Fitting a nanobody to a winged helix-turn-helix protein

How does a binder cover a surface where greasy and charged side chains lie side by side? It has to shield leucine and tryptophan from water while giving partners to any polar groups it buries. This is the problem posed by a mostly helical site on our target, a winged helix-turn-helix domain-containing protein from Parabacteroides.

The target sequence, possibly a single domain of the protein: MTKGTIGLNAGTIRNLLLDGGCWSLEELKKATSLCEADLWSAIGWLARENMIQITSAKSQIAFCPGMNFSY

The starting nanobody: EVQLVESGGGLVQAGGSLRLSCAASGSISNILGMGWYRQAPGKQRVVVASIYRGDLIRYSNSVKGRFTISRDNAKNTVYLQMNSLKPEDTAVYYCWLYDTSNNKYWGQGTQVTVSS

Predicted complex (target, then binder):
């Protein structure tokens, strides 16, 4: 896994968030076919930039557009 | 290069139905997802419905229960069945496609007009 690959995967997740809704980890796995390690690396990239918001409610994690997300 | 061609738009009275089709052709690599967004005059684009790998389907709240997205993988075609149409659904509807290389494509759009 390279820095370039993480950036590409981050771009993929960002494109999924364009619908304005929240996604579960399972939905991201299904849509991208990425393993959890690759997903979390890309999510970390997006979270560092505030492009993604990671929320936890009732022990369920959701990934939503963050404060810096632009459509 | 990928081309998307929408069809099925038109004029319909409120309460009516339309079925949109979007056929993808060209050098199609692995498809991540296909779907529809709409844009009314003077308004921002709004994602309406999406279908992704593993038959993961997502709808905007404004169309849930009224619109149904489906696809024919053999034809690289996605459909949007629009029932119980309202004047608020009036917009140009664009088909879109994302591939696994983060390429995005969209068509020219098809007008849907719902009269009261």

All structures and outcomes here are computed, and none is measured in a laboratory. Numbering runs sequentially along each chain and follows no antibody scheme. Each mutant is made from and compared with the current lead, the best design so far, which at first is the starting nanobody.

We begin with R to I at position 58, in the binder's CDR2 loop. R58 forms salt bridges with target D19 and E27, hydrogen-bonds to the C22 backbone and lies against W23. The mutant's predicted affinity sinks below the current lead's. The nanobody docks differently, with I58 against target P65, F69 and Y71, which suggests that arginine helps fix the original orientation.

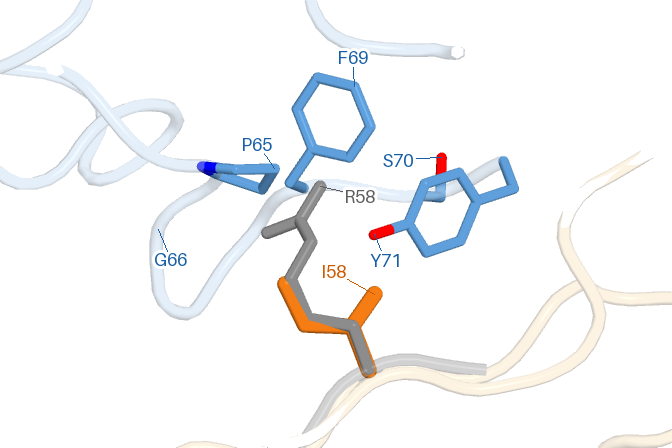
R to I at position 58 near target P65, F69 and Y71, with the old binder laid onto the new pose (old side chain gray, new orange, target blue). Only one of the repeated predictions is pictured each time, with dashes for its possible hydrogen bonds; the text goes by what most predictions agree on, which may be fewer bonds.

Next comes R to F at position 53, also in CDR2. R53 touches target A31 and hydrogen-bonds to S33 and the T32 backbone. In modelled binding, the replacement makes the binder inferior to the current lead. F53 only grazes the target, and binder L32 loses its packing. Perhaps the rigid ring fits too poorly to repay the lost hydrogen bonds.

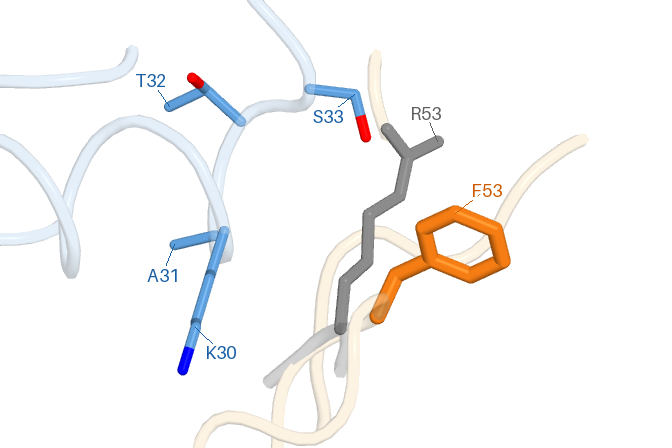
R to F at position 53, beside target K30 through S33.

Consider Y to L at position 52, where the CDR2 tyrosine rests against target L16, W23 and A31. Relative to the current lead, this is predicted to strongly disfavor complex formation. No reliable pose emerges. Leucine may be too small to span this hydrophobic patch.

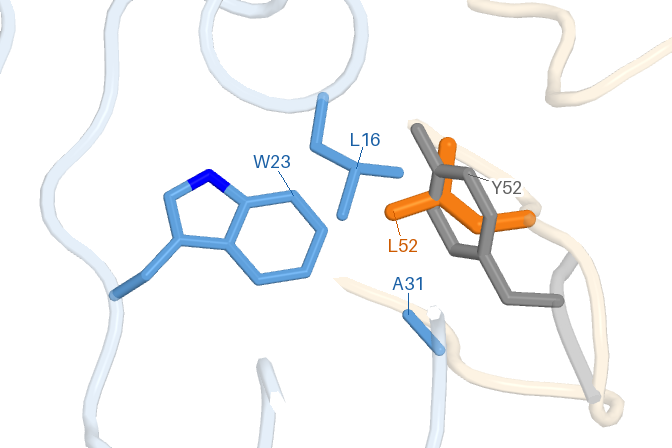
Y to L at position 52, with target L16, W23 and A31.

R to E at position 53 reverses the charge of the residue that meets target A31, T32 and S33. Computed affinity falls below that of the current lead. E53 merely brushes target K30, and binder N102 loses a hydrogen bond to the target T12 backbone. A nearby lysine is apparently not enough to secure a salt bridge.

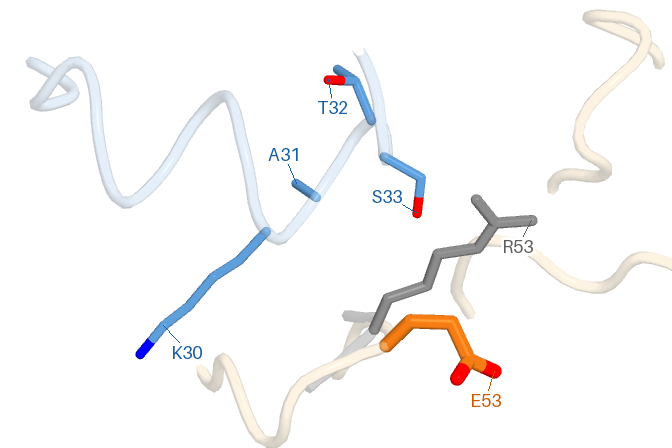
R to E at position 53, beside target K30 through S33.

R to S at position 58 puts a small polar group in place of the arginine bridging target D19 and E27. As a binder, this mutant is expected to be far inferior to the current lead. It cannot be placed with confidence, plausibly because serine has neither the reach nor the charge to engage those acids.

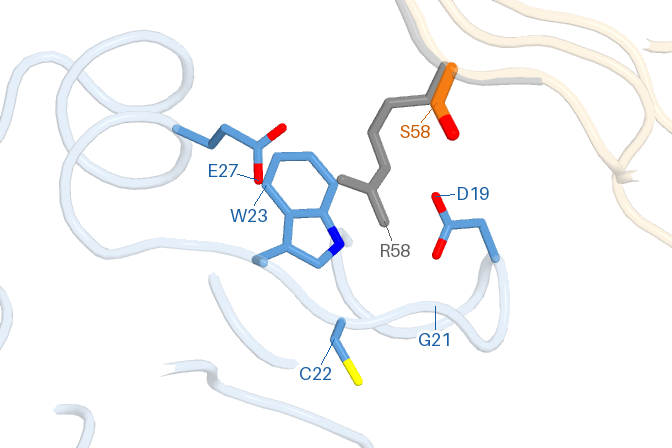
R to S at position 58, laid onto the earlier pose near target D19, W23 and E27.

In CDR1, L to W at position 32 enlarges a side chain that sits against target T12 and L16. The replacement seems, in the prediction, to disfavor the complex heavily relative to the current lead. There is no dependable pose to inspect, so crowding by the large ring is only a guess.

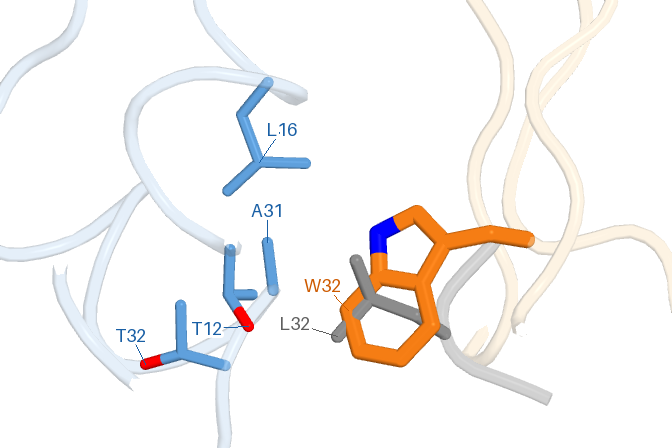
L to W at position 32, with target T12, L16, A31 and T32.

One mutant combines L to V at position 32, Y to V at position 52 and L to P at position 56. Together the old residues cover target T12, L16, W23, E27 and A31. Predicted affinity drops far below the current lead's, and no convincing complex appears. Smaller side chains may leave gaps, or proline may distort CDR2, but we cannot divide the blame.

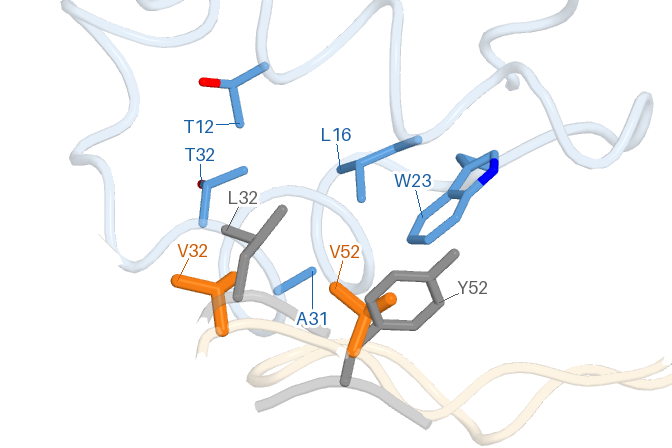
Y to V at position 52 and L to V at position 32, laid onto the earlier pose near target T12, L16, W23 and A31.

Turn to CDR3 and Y to L at position 98, where tyrosine contacts target N15 and L18. For binding, the mutant is predicted to be superior to the current lead, and L98 is carried forward. Leucine keeps only the contact with target N15, while binder R53 loses its bond to the target T32 backbone. These contacts do not explain the gain.

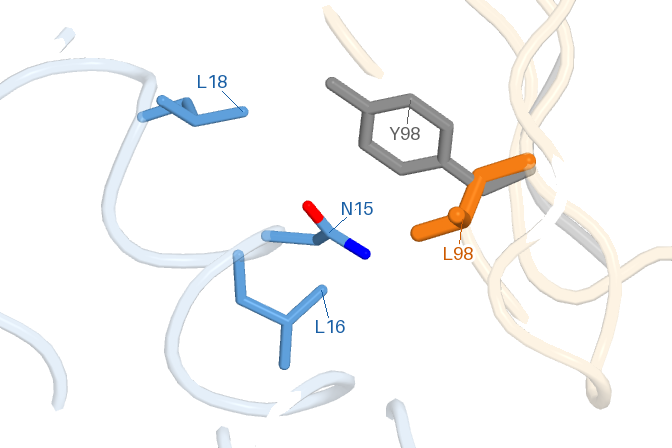
Y to L at position 98, with target N15, L16 and L18.

With L to H at position 56, we alter a CDR2 residue that leans on target W23 and E27. Relative to the current lead, the modelled complex is disfavored. Histidine touches the same partners, so the contacts leave the loss unexplained.

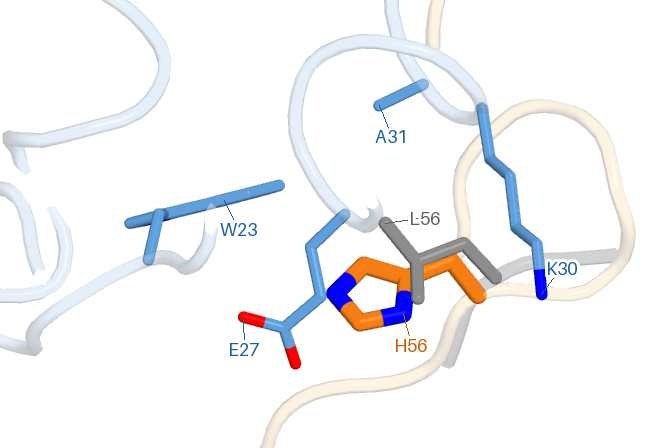
L to H at position 56, with target W23, E27, K30 and A31.

N to A at position 102 removes a CDR3 amide that hydrogen-bonds to the target's L8 and T12 backbone and to the T12 side chain. Expected affinity sinks below the current lead's. A102 makes a backbone hydrogen bond to target N15 instead, probably a poor substitute for the amide's network.

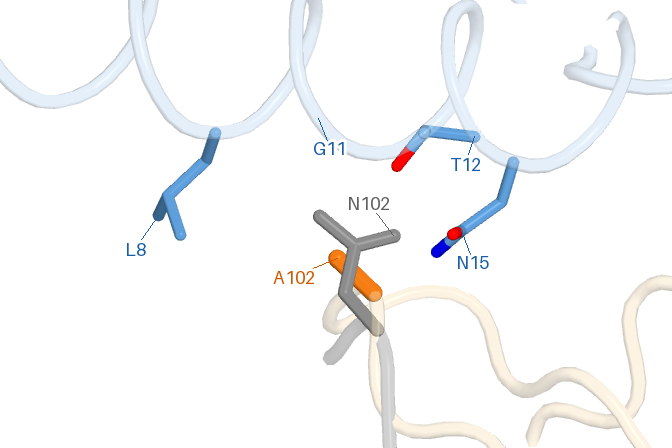
N to A at position 102, with target L8, G11, T12 and N15.

G to N at position 54 adds a side chain where CDR2 scarcely reaches target K30. In computed binding, this makes the binder superior to the current lead, so N54 joins L98. The asparagine lies along target K30 and hydrogen-bonds to its backbone and to S33, while binder L56 gains contact with target A31. The amide likely satisfies polar groups left exposed at the helix end.

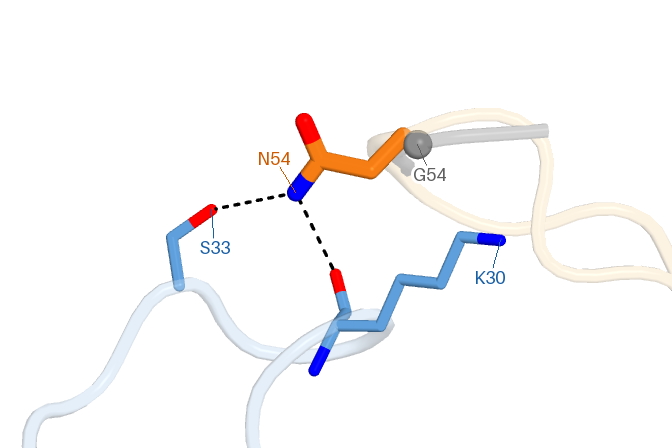
G to N at position 54, with target K30 and S33.

Now take L to Y at position 56, where leucine at this stage contacts target W23, E27, K30 and A31. Complex formation is predicted to be about as favorable as for the current lead, which stays. Tyrosine keeps those partners and adds a hydrogen bond to target E27. Such a bond may do little more than replace one to water.

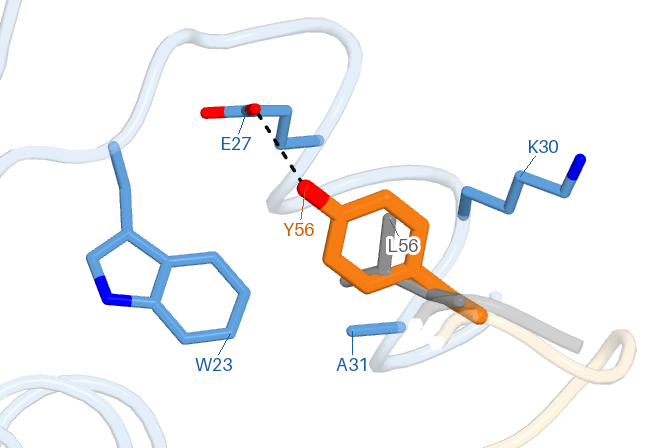
L to Y at position 56, with target W23, E27, K30 and A31.

T to W at position 100 changes a CDR3 residue that only skims target L8. The mutant's modelled affinity falls below the current lead's. W100 reaches target T32, but binder N102 no longer nestles against target T12. The new contact may come at the expense of a more useful one.

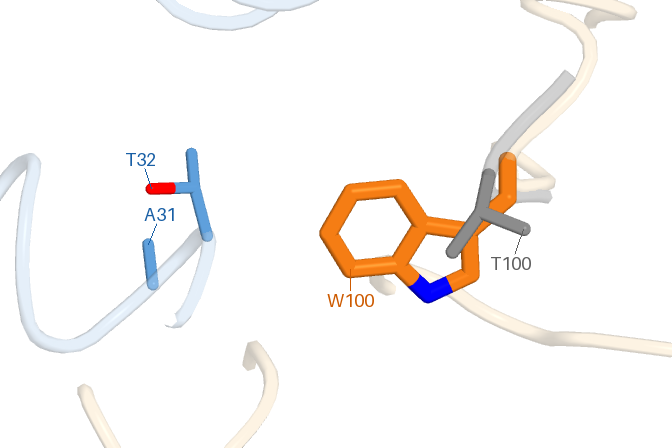
T to W at position 100, with target A31 and T32.

L to K at position 98 places a charge where leucine touches target N15. The predicted result is a binder far inferior to the current lead. K98 hydrogen-bonds to target N15 and forms a salt bridge with D19. Although binder L32 and Y52 also gain contacts, R58 loses its bridge to target D19, and N102 loses hydrogen bonds to target L8 and T12. Lysine appears to compete with arginine for the same acid.

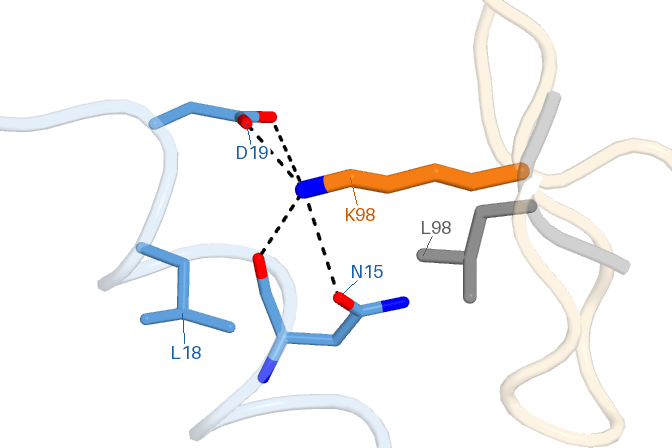
L to K at position 98, with target N15, L18 and D19.

Another mutant joins L to I at position 32, L to S at position 56 and L to I at position 98. Beforehand, L32 has only glancing contacts, L56 covers target W23, E27, K30 and A31, and L98 meets target N15. Relative to the current lead, the set is computed to strongly disfavor the complex. No trustworthy pose results. Lost packing at position 56 is one possible cause, but no replacement is isolated.

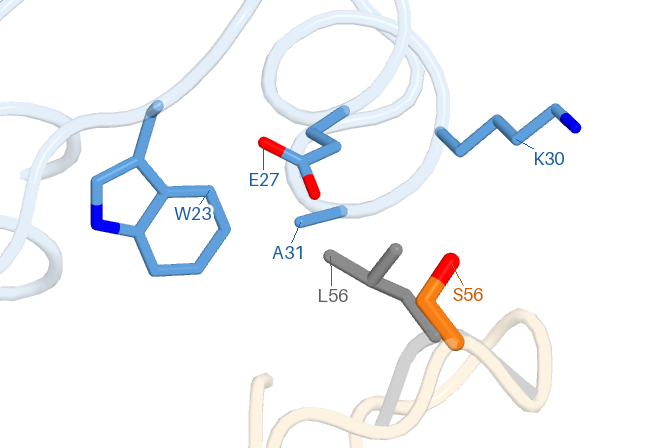
L to S at position 56, with target W23, E27, K30 and A31.

R to Y at position 58 offers a ring where arginine engages target D19, C22, W23 and E27. Predicted affinity sinks far below the current lead's, with no settled pose. Isoleucine, serine and tyrosine all lack a long, positively charged side chain, which is probably what this spot requires.

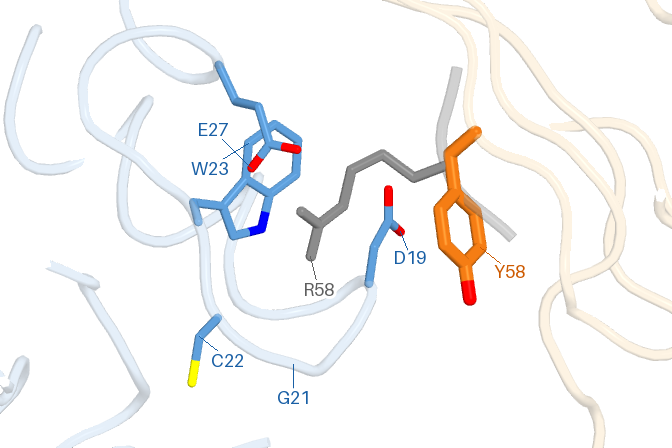
R to Y at position 58, with target D19, C22, W23 and E27.

Now combine S to P at position 29, R to L at position 53 and L to H at position 56. S29, in CDR1, has no lasting target contact, R53 by now only brushes target K30 through S33, and L56 covers target W23, E27, K30 and A31. In modelled binding, the mutant is superior to the current lead, and all three replacements are kept. L53 settles against target A31 and T32, and its backbone hydrogen-bonds to that of A31. H56 retains leucine's partners, and P29 still makes no steady contact. A snugger fit at position 53 or a stiffer CDR1 might help, but neither is tested alone. Histidine at position 56 lost ground earlier, so it may be a passenger or may depend on its new neighbors.

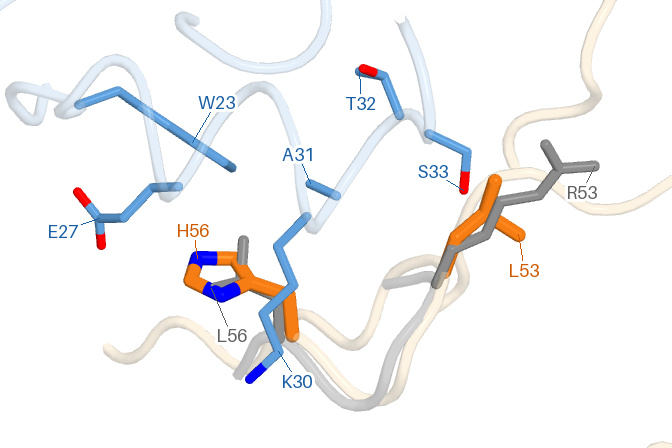
L to H at position 56 and R to L at position 53, with target W23, E27 and K30 through S33.

This mutant is the best design overall. It carries P29, L53, N54, H56 and L98, has a confidently modelled interface, and is predicted to bind far better than the starting nanobody.

Its sequence: EVQLVESGGGLVQAGGSLRLSCAASGSIPNILGMGWYRQAPGKQRVVVASIYLNDHIRYSNSVKGRFTISRDNAKNTVYLQMNSLKPEDTAVYYCWLLDTSNNKYWGQGTQVTVSS

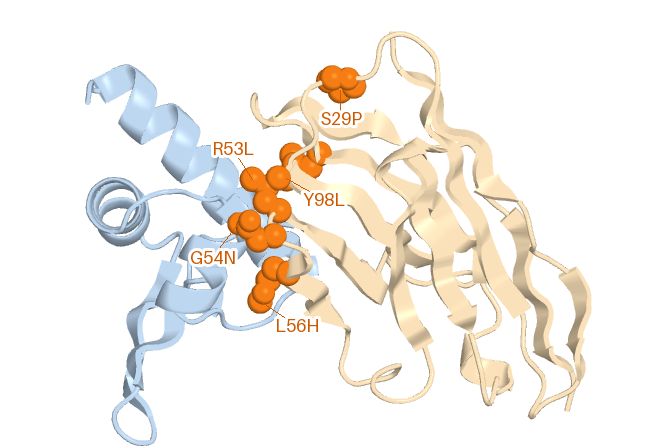
The whole final complex, with the target pale blue, the binder pale orange and the side chains that differ from the start as orange spheres.

What, then, does this target want? The predictions favor an interface carried largely by CDR2: arginine at position 58 for target D19 and E27, tyrosine at 52 over target L16, W23 and A31, and asparagine at 54 for target K30 and S33. Position 56 accepts leucine or tyrosine against target W23, while histidine there and leucine at 53 are supported only in combination with proline at 29. In CDR3, the predictions favor leucine at 98 and a hydrogen-bonding asparagine at 102.

They argue against replacing binder R58 or shrinking Y52, and against tryptophan at 32 or 100, phenylalanine or glutamate at 53, and lysine at 98. On this surface, an added contact seems most useful when it leaves the existing polar anchors in place.